# Antibody Fv design against a bacterial anti-sigma factor antagonist

An arginine set among the hydrophobic residues of a helix is the most distinctive feature of this site on a bacterial anti-sigma factor antagonist. The binder was an antibody Fv. All structures and effects on binding were computed, and none was measured.

Target sequence: MEIITREQNSLQIISLKGRLDASTAPQLQTNFEGNIVLGNRFFILNCQGVDYVSSGGLRVLLIMTKKVRALAGGLVLSNLHPFVEDLLTMAGFNKVIPTVASEEEAINLLTKGETK

Starting Fv: VH: DVQLQESGPSLVKPSQTLSLTCSVTGDSVSDDFWSWIRKFPGNRLEYMGFVSPGGGTIYNPSLKSRISITRDTSKNQYYLDLNSVTTEDTATYYCANFNLDYWGQGTLVTVSA VL: DIVLTQSPATLSVTPGNSVSLSCRASQSVGSGLHWYQQKSHESPRLLIKYASQSVSGIPSRFSGSGSGTDFTLSINSVETEDFGMYFCQQDQSIIVTFGGGTKLEIK

Backbone model:
Amino acid sequence: MEIITREQNSLQIISLKGRLDASTAPQLQTNFEGNIVLGNRFFILNCQGVDYVSSGGLRVLLIMTKKVRALAGGLVLSNLHPFVEDLLTMAGFNKVIPTVASEEEAINLLTKGETK
Amino acid sequence: DVQLQESGPSLVKPSQTLSLTCSVTGDSVSDDFWSWIRKFPGNRLEYMGFVSPGGGTIYNPSLKSRISITRDTSKNQYYLDLNSVTTEDTATYYCANFNLDYWGQGTLVTVSA
Amino acid sequence: DIVLTQSPATLSVTPGNSVSLSCRASQSVGSGLHWYQQKSHESPRLLIKYASQSVSGIPSRFSGSGSGTDFTLSINSVETEDFGMYFCQQDQSIIVTFGGGTKLEIK
Repeated sequence: MEIITREQNSLQIISLKGRLDASTAPQLQTNFEGNIVLGNRFFILNCQGVDYVSSGGLRVLLIMTKKVRALAGGLVLSNLHPFVEDLLTMAGFNKVIPTVASEEEAINLLTKGETK
Repeated sequence: DVQLQESGPSLVKPSQTLSLTCSVTGDSVSDDFWSWIRKFPGNRLEYMGFVSPGGGTIYNPSLKSRISITRDTSKNQYYLDLNSVTTEDTATYYCANFNLDYWGQGTLVTVSA
Repeated sequence: DIVLTQSPATLSVTPGNSVSLSCRASQSVGSGLHWYQQKSHESPRLLIKYASQSVSGIPSRFSGSGSGTDFTLSINSVETEDFGMYFCQQDQSIIVTFGGGTKLEIK
């Protein structure tokens, strides 16, 4: 499972390749917590490489969402495969985490909120 | 601190609907995902399902559409309805958050004629 | 369904001794295996998350190991407060499952 992090406009873009499941959820959570310690508060999770999400994956997404909300930050999911997007919608995660089609849209969403 | 408390009848007759309430304090029902779990005699635990902040649900297929989990955000409560119960539904019922790190104390429901 | 098999079903131990509890999954769950303690008349309490990660407020005598299908909960120097039921739980599937439990009792 690959996690690649890069910074753009003070946003942390975390790209995942593989499954967001029990084998990858701890890696994502550790990466996220390290970013929080460094003072980062705005995240884009690029899911182009994600083809499965388990309940363990959903739990990490919820932990991340609650943490950024508590710090007045933001988290956006981008580039979801259709059937992963359907799962997130059925589970109701689309009501708590913004989802957009592309990184560009995610950047615009987070920077427009910041300028206000 | 999140606290959860189950309430409802302790005795239900076969073929009736088992209805339980979970009262939540220290967090908003509209801000999290909320679960029901049961423990049968003999200590077998079964995850029953959850309700999302938007009201969407996912249920254990073993319950065959007998289950409904709902919420009332104005009362900060969520609910379990289990239809057409049999004696095999006798269990201790727990409410819990999605991450399963906050649990209610549990309520024993006996299904008996 | 992912079946979790815990062994032994009952474990008798003298306080001060160390024990290991086993959980075996019917298929790989990676590191998505969690351990709970349930004492008499109490709700389950999370002890170990993701096979080996500590949980705030849990004594350091509890530790976990394993990955894939074979997992162990270890309790170093068992204390009298540790007696009760222990469950493993997996979250690789959307509907999580629990093991059948191990009862830890005084010898």

Binder residues are marked HC (heavy chain) or LC (light chain), and unmarked residues belong to the target. Numbering is sequential along each chain and follows no antibody scheme. Each mutant was made from and compared with the working design, the best up to that point.

Mutant 1. HC F50L replaced a CDR-H2 ring that rested against A91. The mutation was predicted to destabilize the complex and was dropped. Leucine made no lasting contact with the target, while HC F33 shifted from L62 and G92 toward A91, and HC I58 left M90. The ring probably both reached the target and supported its neighbors.

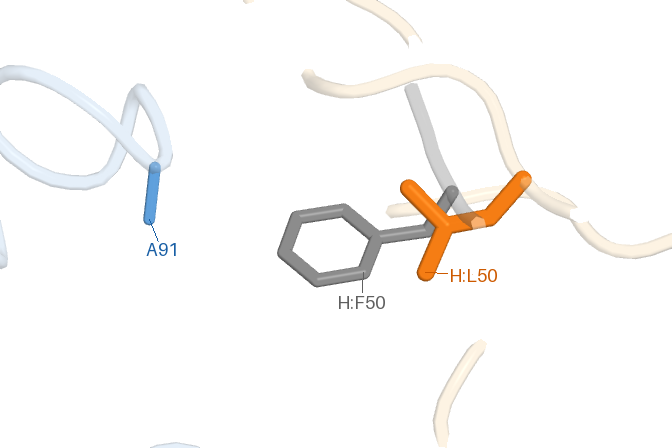
HC F50L near target A91, with the old side chain in gray, the new one in orange and target residues in blue. In every panel, a dashed line is a polar contact in that particular model; only those that persist from model to model count as bonds in the text.

Mutant 2. HC D32Y changed a CDR-H1 aspartate that formed a salt bridge with K66. It was expected to reduce affinity sharply and was not kept. No reliable bound pose emerged, so the cause was uncertain, although a bulky, neutral ring would be a poor substitute for a short carboxylate beside a lysine.

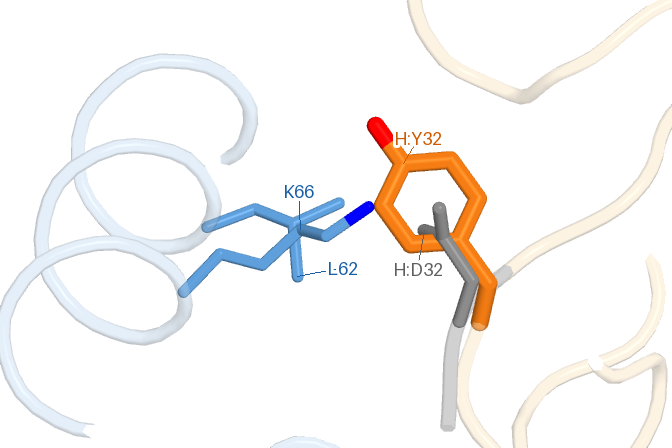
HC D32Y with target L62 and K66.

Mutant 3. In CDR-L1, LC S31V removed a hydroxyl that hydrogen-bonded to the backbone of A22. Predicted affinity was essentially unchanged, and serine stayed. Valine only grazed A22 and S23, which suggested that this hydrogen bond contributed little, perhaps because water could take its place.

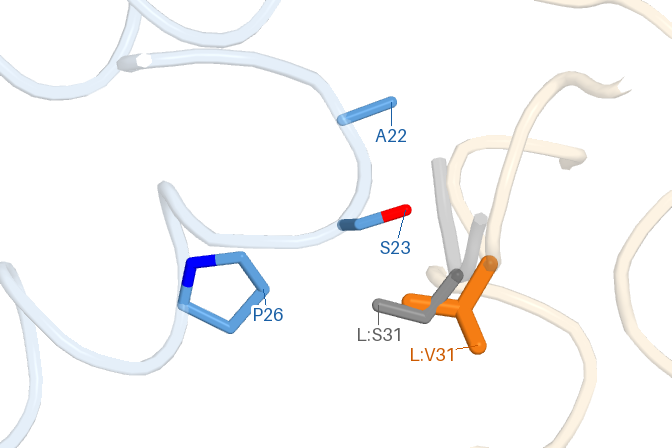
LC S31V with target A22, S23 and P26.

Mutant 4. HC N99S/LC V96A shortened a CDR-H3 residue lying against R59 and a CDR-L3 residue that brushed S55 and R59. The pair was predicted to destabilize the complex severely and was discarded. The mutant could not be placed on the target with confidence. Smaller side chains may have left R59 poorly enclosed, but neither mutation was tried alone.

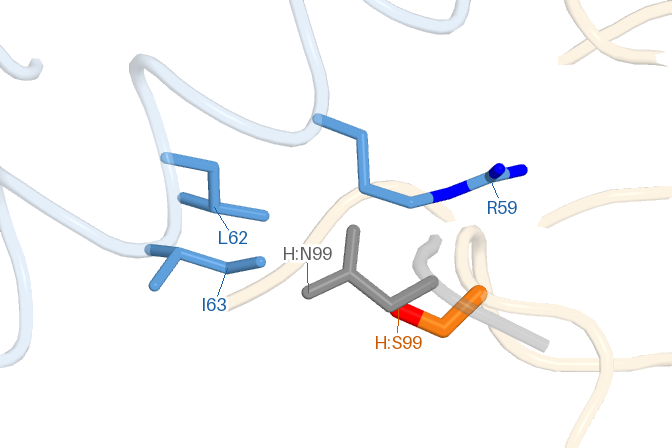
HC N99S with target R59, L62 and I63.

Mutant 5. LC G30T added a side chain in CDR-L1, where glycine had made only slight contact with S23. This was expected to enhance affinity, and the mutant became the working design. Threonine lay against S23 and LC Y50 gained contact with A22, although LC Q92 lost its hydrogen bond to the A22 backbone and LC I94 left S54. The small branched side chain probably filled space beside the target loop and may have stiffened its own.

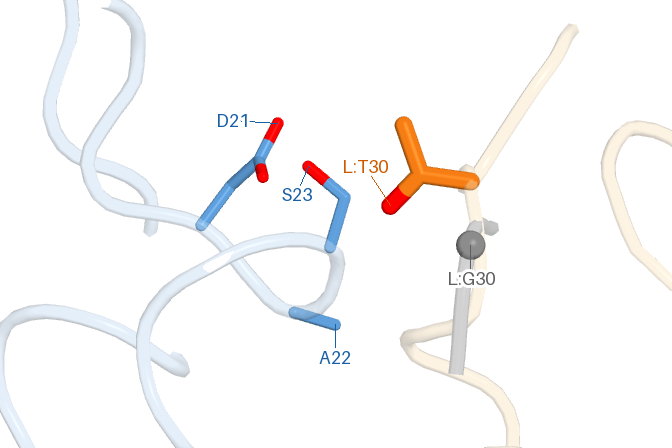
LC G30T with target D21, A22 and S23.

Mutant 6. HC S52N enlarged a CDR-H2 serine that sat at the fringe of A91 and G92. The predicted stability of the complex hardly moved, so the mutation was set aside. Asparagine hydrogen-bonded to the A91 backbone and pressed against G92. Contacts lost elsewhere, including HC F50 with A91 and HC F98 with L58, may have offset the gain.

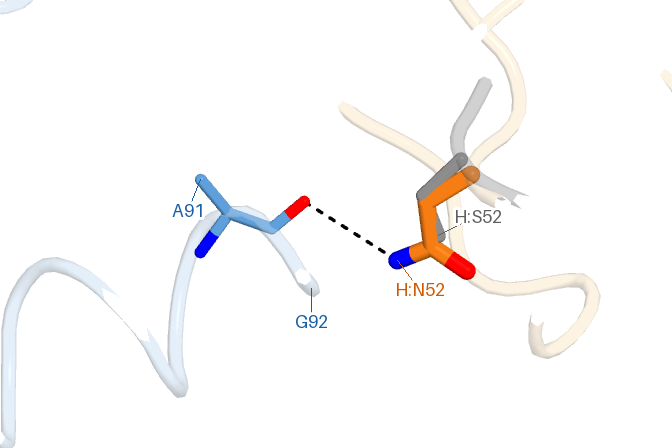
HC S52N with target A91 and G92.

Mutant 7. HC S52P/F98M altered the same serine together with a CDR-H3 phenylalanine, which lay against L58, R59 and L62 and hydrogen-bonded to R59 through its backbone. A large reduction in affinity was expected, and neither mutation was retained. Proline touched A91, while methionine reached S55 and L58 but gave up R59 and L62. HC F33 also left G92, and HC F50 left A91. Loss of the broad ring, distortion of CDR-H2 by proline, or both could have been responsible.

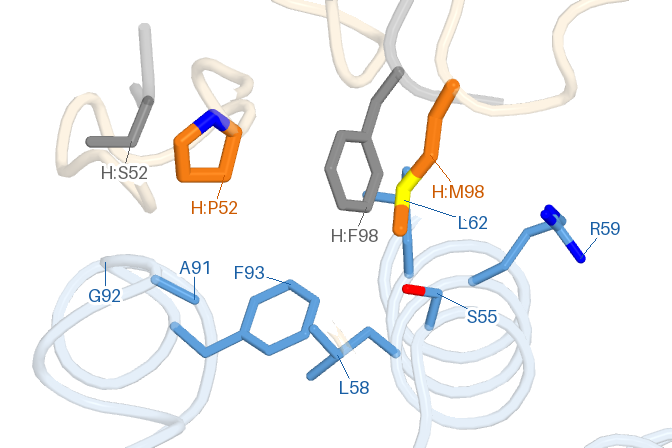
HC S52P/F98M with target S55, L58, R59, L62, A91, G92 and F93.

Mutant 8. LC Q92E put a charge on a CDR-L3 glutamine that contacted and hydrogen-bonded to D21, and whose backbone bonded to Y52. The mutation was predicted to stabilize the complex and was carried forward. Glutamate formed a salt bridge with R19, a hydrogen bond with Y52 and a backbone-to-backbone bond with S55. Since the two side chains are nearly the same shape, pairing with the arginine was the likely benefit.

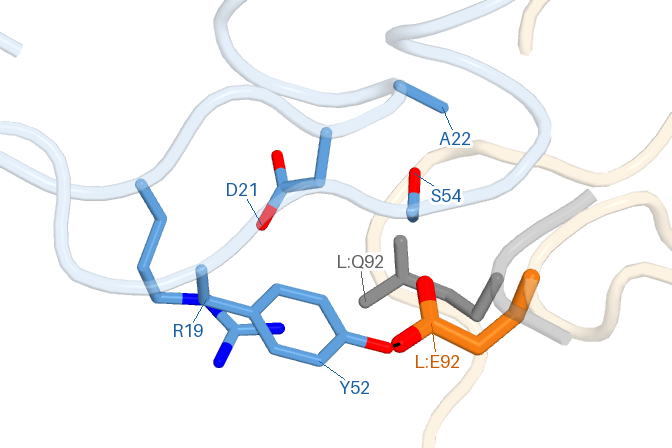
LC Q92E with target R19, D21, A22, Y52 and S54.

Mutant 9. LC I94M exchanged a CDR-L3 isoleucine in loose contact with S55, L58 and A91. Affinity was expected to remain about the same, and isoleucine was kept. Methionine settled more closely on S55 and A91, but the cost of ordering a more flexible side chain may have cancelled the benefit.

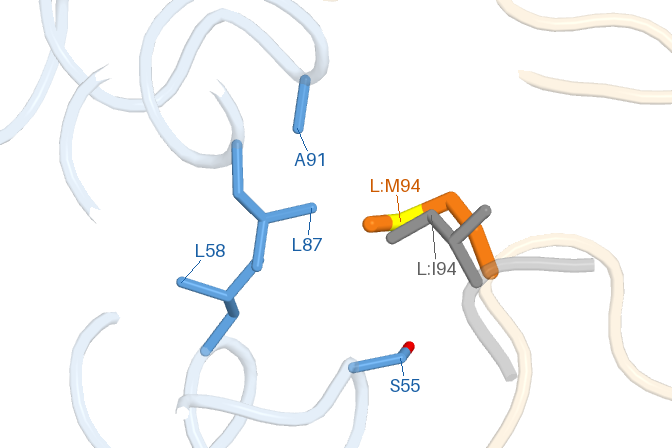
LC I94M with target S55, L58, L87 and A91.

Mutant 10. LC T30S/D91R changed the threonine, by then resting on D21, and a CDR-L3 aspartate that lay against R59 and bonded through its backbone to S55 and G56. The combination was predicted to destabilize the complex greatly and was dropped. No credible pose was obtained. Placing an arginine next to R59 could have caused repulsion and crowding, though its effect could not be separated from that of LC T30S.

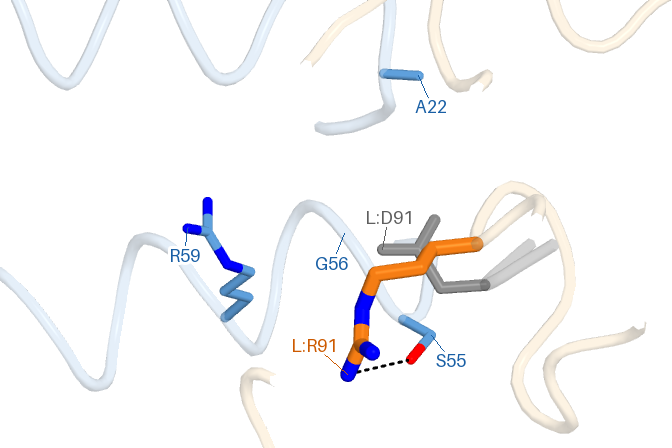
LC D91R with target A22, S55, G56 and R59.

Mutant 11. HC D32E lengthened the acid paired with K66 by one methylene group. Affinity was expected to fall, so aspartate remained. The salt bridge survived, while in the other chain LC E92 came close to the like-charged D21 and lost its backbone bond with S55. Together with mutant 2, this suggested that the position needed aspartate's short reach as well as its charge.

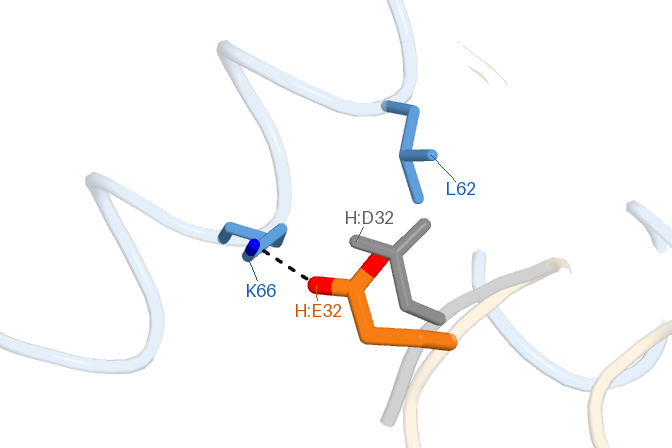
HC D32E with target L62 and K66.

Mutant 12. LC E92Y replaced the glutamate that paired with R19 and hydrogen-bonded to Y52 and the S55 backbone. The complex was predicted to be destabilized, and the working design stood. Tyrosine hydrogen-bonded to R19 and leaned on Y52, but could not form a salt bridge. Both neutral residues seen here fared worse than glutamate, which pointed to charge as the useful property.

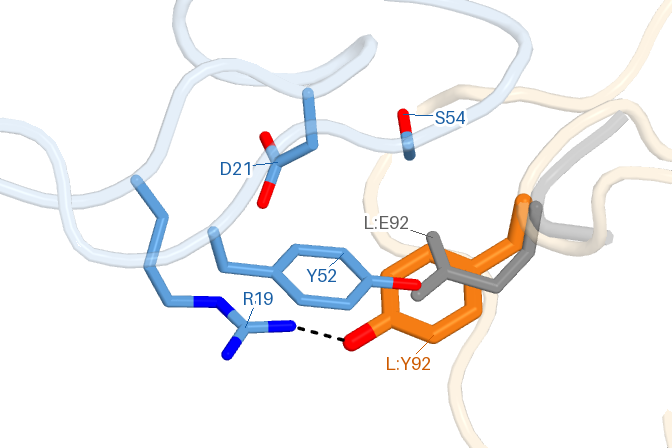
LC E92Y with target R19, D21, Y52 and S54.

Mutant 13. LC S31M/I94F enlarged the serine, then against S23, and the isoleucine that skimmed S55, L58 and A91. This mutant was expected to reduce affinity and was not adopted. Methionine stayed on S23 and phenylalanine contacted S55, L58 and L87, but LC T30 left D21 and LC E92 lost its backbone bond with S55. The added bulk may have displaced the light-chain loops, though which mutation mattered was unresolved.

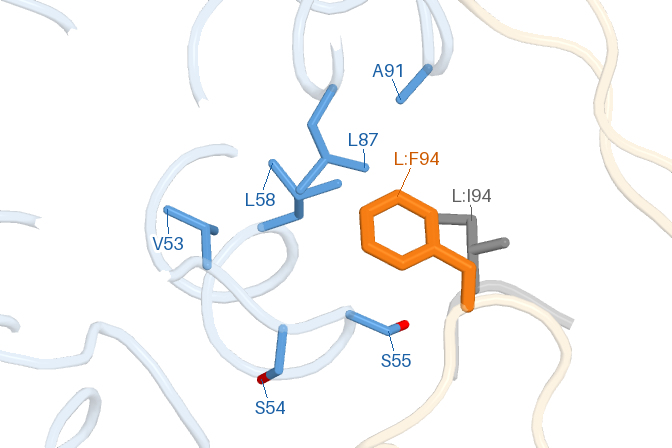
LC I94F with target V53, S54, S55, L58, L87 and A91.

Mutant 14. HC F33W/G54W replaced a CDR-H1 ring seated on L62, G92, F93 and V96, and a CDR-H2 glycine just within reach of K95. The pair was predicted to destabilize the complex, and both were left out. HC W33 kept L62, F93 and V96, lost G92 and hydrogen-bonded to the A91 backbone. HC W54 covered K95 and V96, while HC P53 lost V96. The contacts did not clearly explain the result, although crowding or the loss of glycine's flexibility was possible.

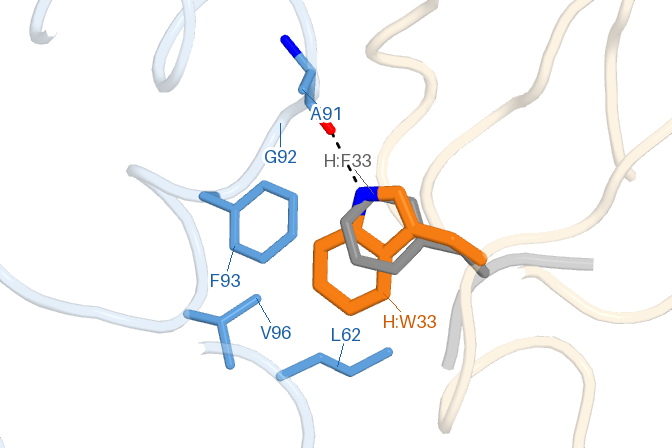
HC F33W with target L62, A91, G92, F93 and V96.

Mutant 15. HC G56N/LC Q89E changed a CDR-H2 glycine and a CDR-L3 glutamine, neither of which had any persistent contact with the target. A large enhancement of affinity was expected, and the mutant became the working design. HC N56 hydrogen-bonded to K95 and the T89 backbone and lay against A91 and G92. LC E89 formed a salt bridge with R59, which lost its bond to the HC F98 backbone. Each mutation supplied a complementary polar partner from a previously idle position, so either or both could have driven the gain.

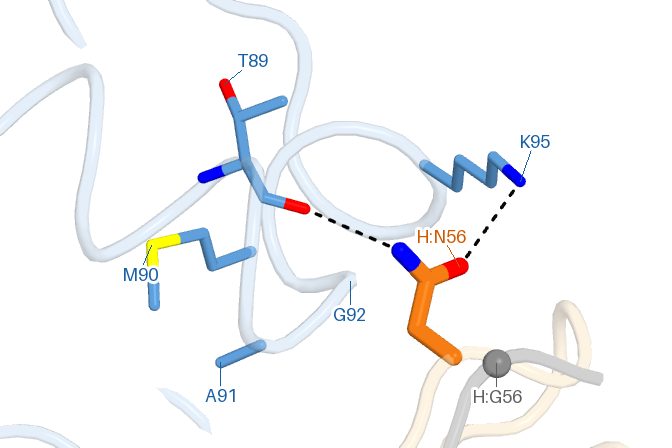
HC G56N with target T89, M90, A91, G92 and K95.

Mutant 16. LC I94A trimmed the isoleucine, which in the new working design rested on S54, S55 and L87. The mutation was predicted to destabilize the complex and was not kept. The alanine and LC S93 both made backbone hydrogen bonds to S55, but the side-chain packing disappeared. Since methionine had been tolerated earlier, the position seemed to need moderate hydrophobic bulk.

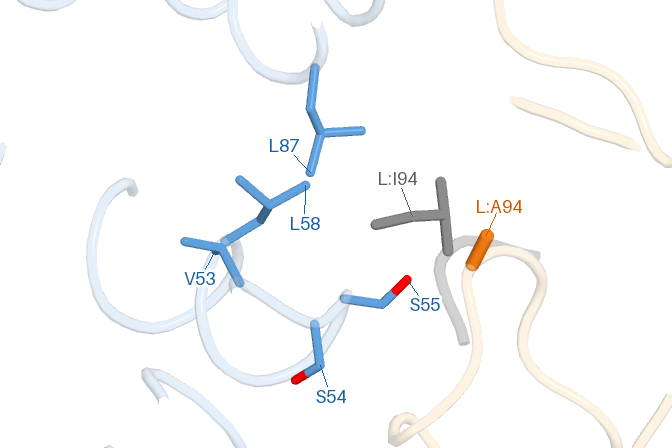
LC I94A with target V53, S54, S55, L58 and L87.

Mutant 17. HC D31R reversed the charge of a CDR-H1 aspartate that formed a salt bridge with R69. Little change in affinity was expected, and aspartate stayed. The new arginine sat near R69 despite their like charges, possibly because solvent screened the pair at the rim of the interface.

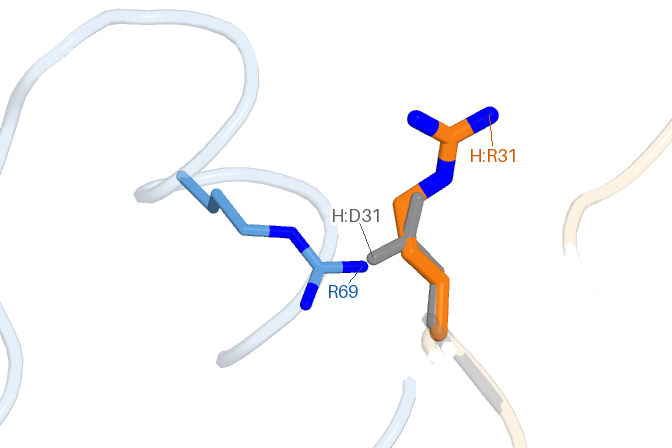
HC D31R with target R69.

Mutant 18. LC Q53P replaced a CDR-L2 glutamine in marginal contact with P26. It was predicted to leave the stability of the complex much as it was, and was not carried forward. Proline made no sustained contact with the target, and there had probably been little to lose.

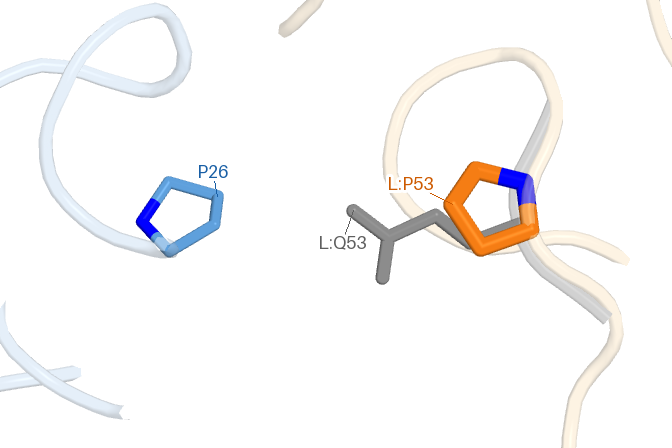
LC Q53P with target P26.

The best design overall was mutant 15, which carried HC G56N and LC G30T/Q89E/Q92E. Its interface was modelled with confidence, and it was predicted to form a far more stable complex than the starting Fv.

Final Fv: VH: DVQLQESGPSLVKPSQTLSLTCSVTGDSVSDDFWSWIRKFPGNRLEYMGFVSPGGNTIYNPSLKSRISITRDTSKNQYYLDLNSVTTEDTATYYCANFNLDYWGQGTLVTVSA VL: DIVLTQSPATLSVTPGNSVSLSCRASQSVTSGLHWYQQKSHESPRLLIKYASQSVSGIPSRFSGSGSGTDFTLSINSVETEDFGMYFCEQDESIIVTFGGGTKLEIK

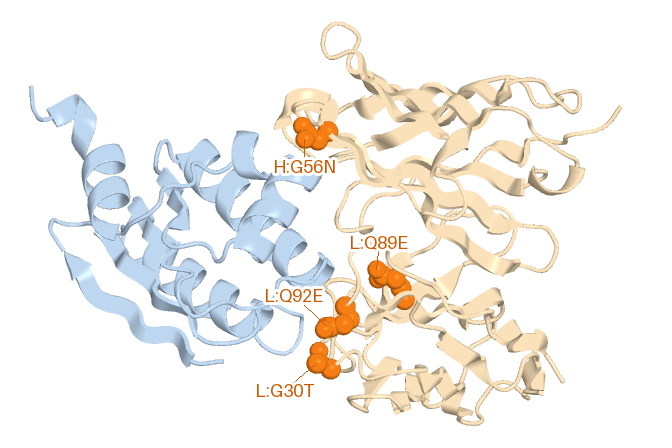
The whole final complex, with the target in pale blue, the binder in pale orange and the side chains that differ from the start as orange spheres.

The predictions favored a binder that met the target's basic residues with well-placed acids. R59 paired with LC E89 and LC D91 and was flanked by HC F98 and HC N99. R19 was best served by glutamate at LC 92, even with D21 nearby, and K66 by aspartate at HC 32, alongside HC D27. The pairing of HC D31 with R69 appeared dispensable.

On the nonpolar surface, the favored design kept phenylalanines at HC 33, HC 50 and HC 98, covering L58, L62, A91, G92, F93 and V96, although only HC 50 was tested alone. LC 94 suited a medium-sized hydrophobic side chain near S55 and L87. Small polar residues filled former glycine positions, with threonine at LC 30 beside S23 and asparagine at HC 56 reaching T89 and K95. The asparagine's benefit was seen only together with LC Q89E.

The predictions argued against lengthening HC D32 or making it aromatic, removing the charge at LC 92, and shrinking HC F50 or LC I94. With less certainty, because the mutations came in pairs, they also disfavored a positive charge or smaller side chains around R59, proline at HC 52, and added bulk at HC 33, HC 54, LC 31 and LC 94. Extra contacts alone were often not enough to improve predicted affinity.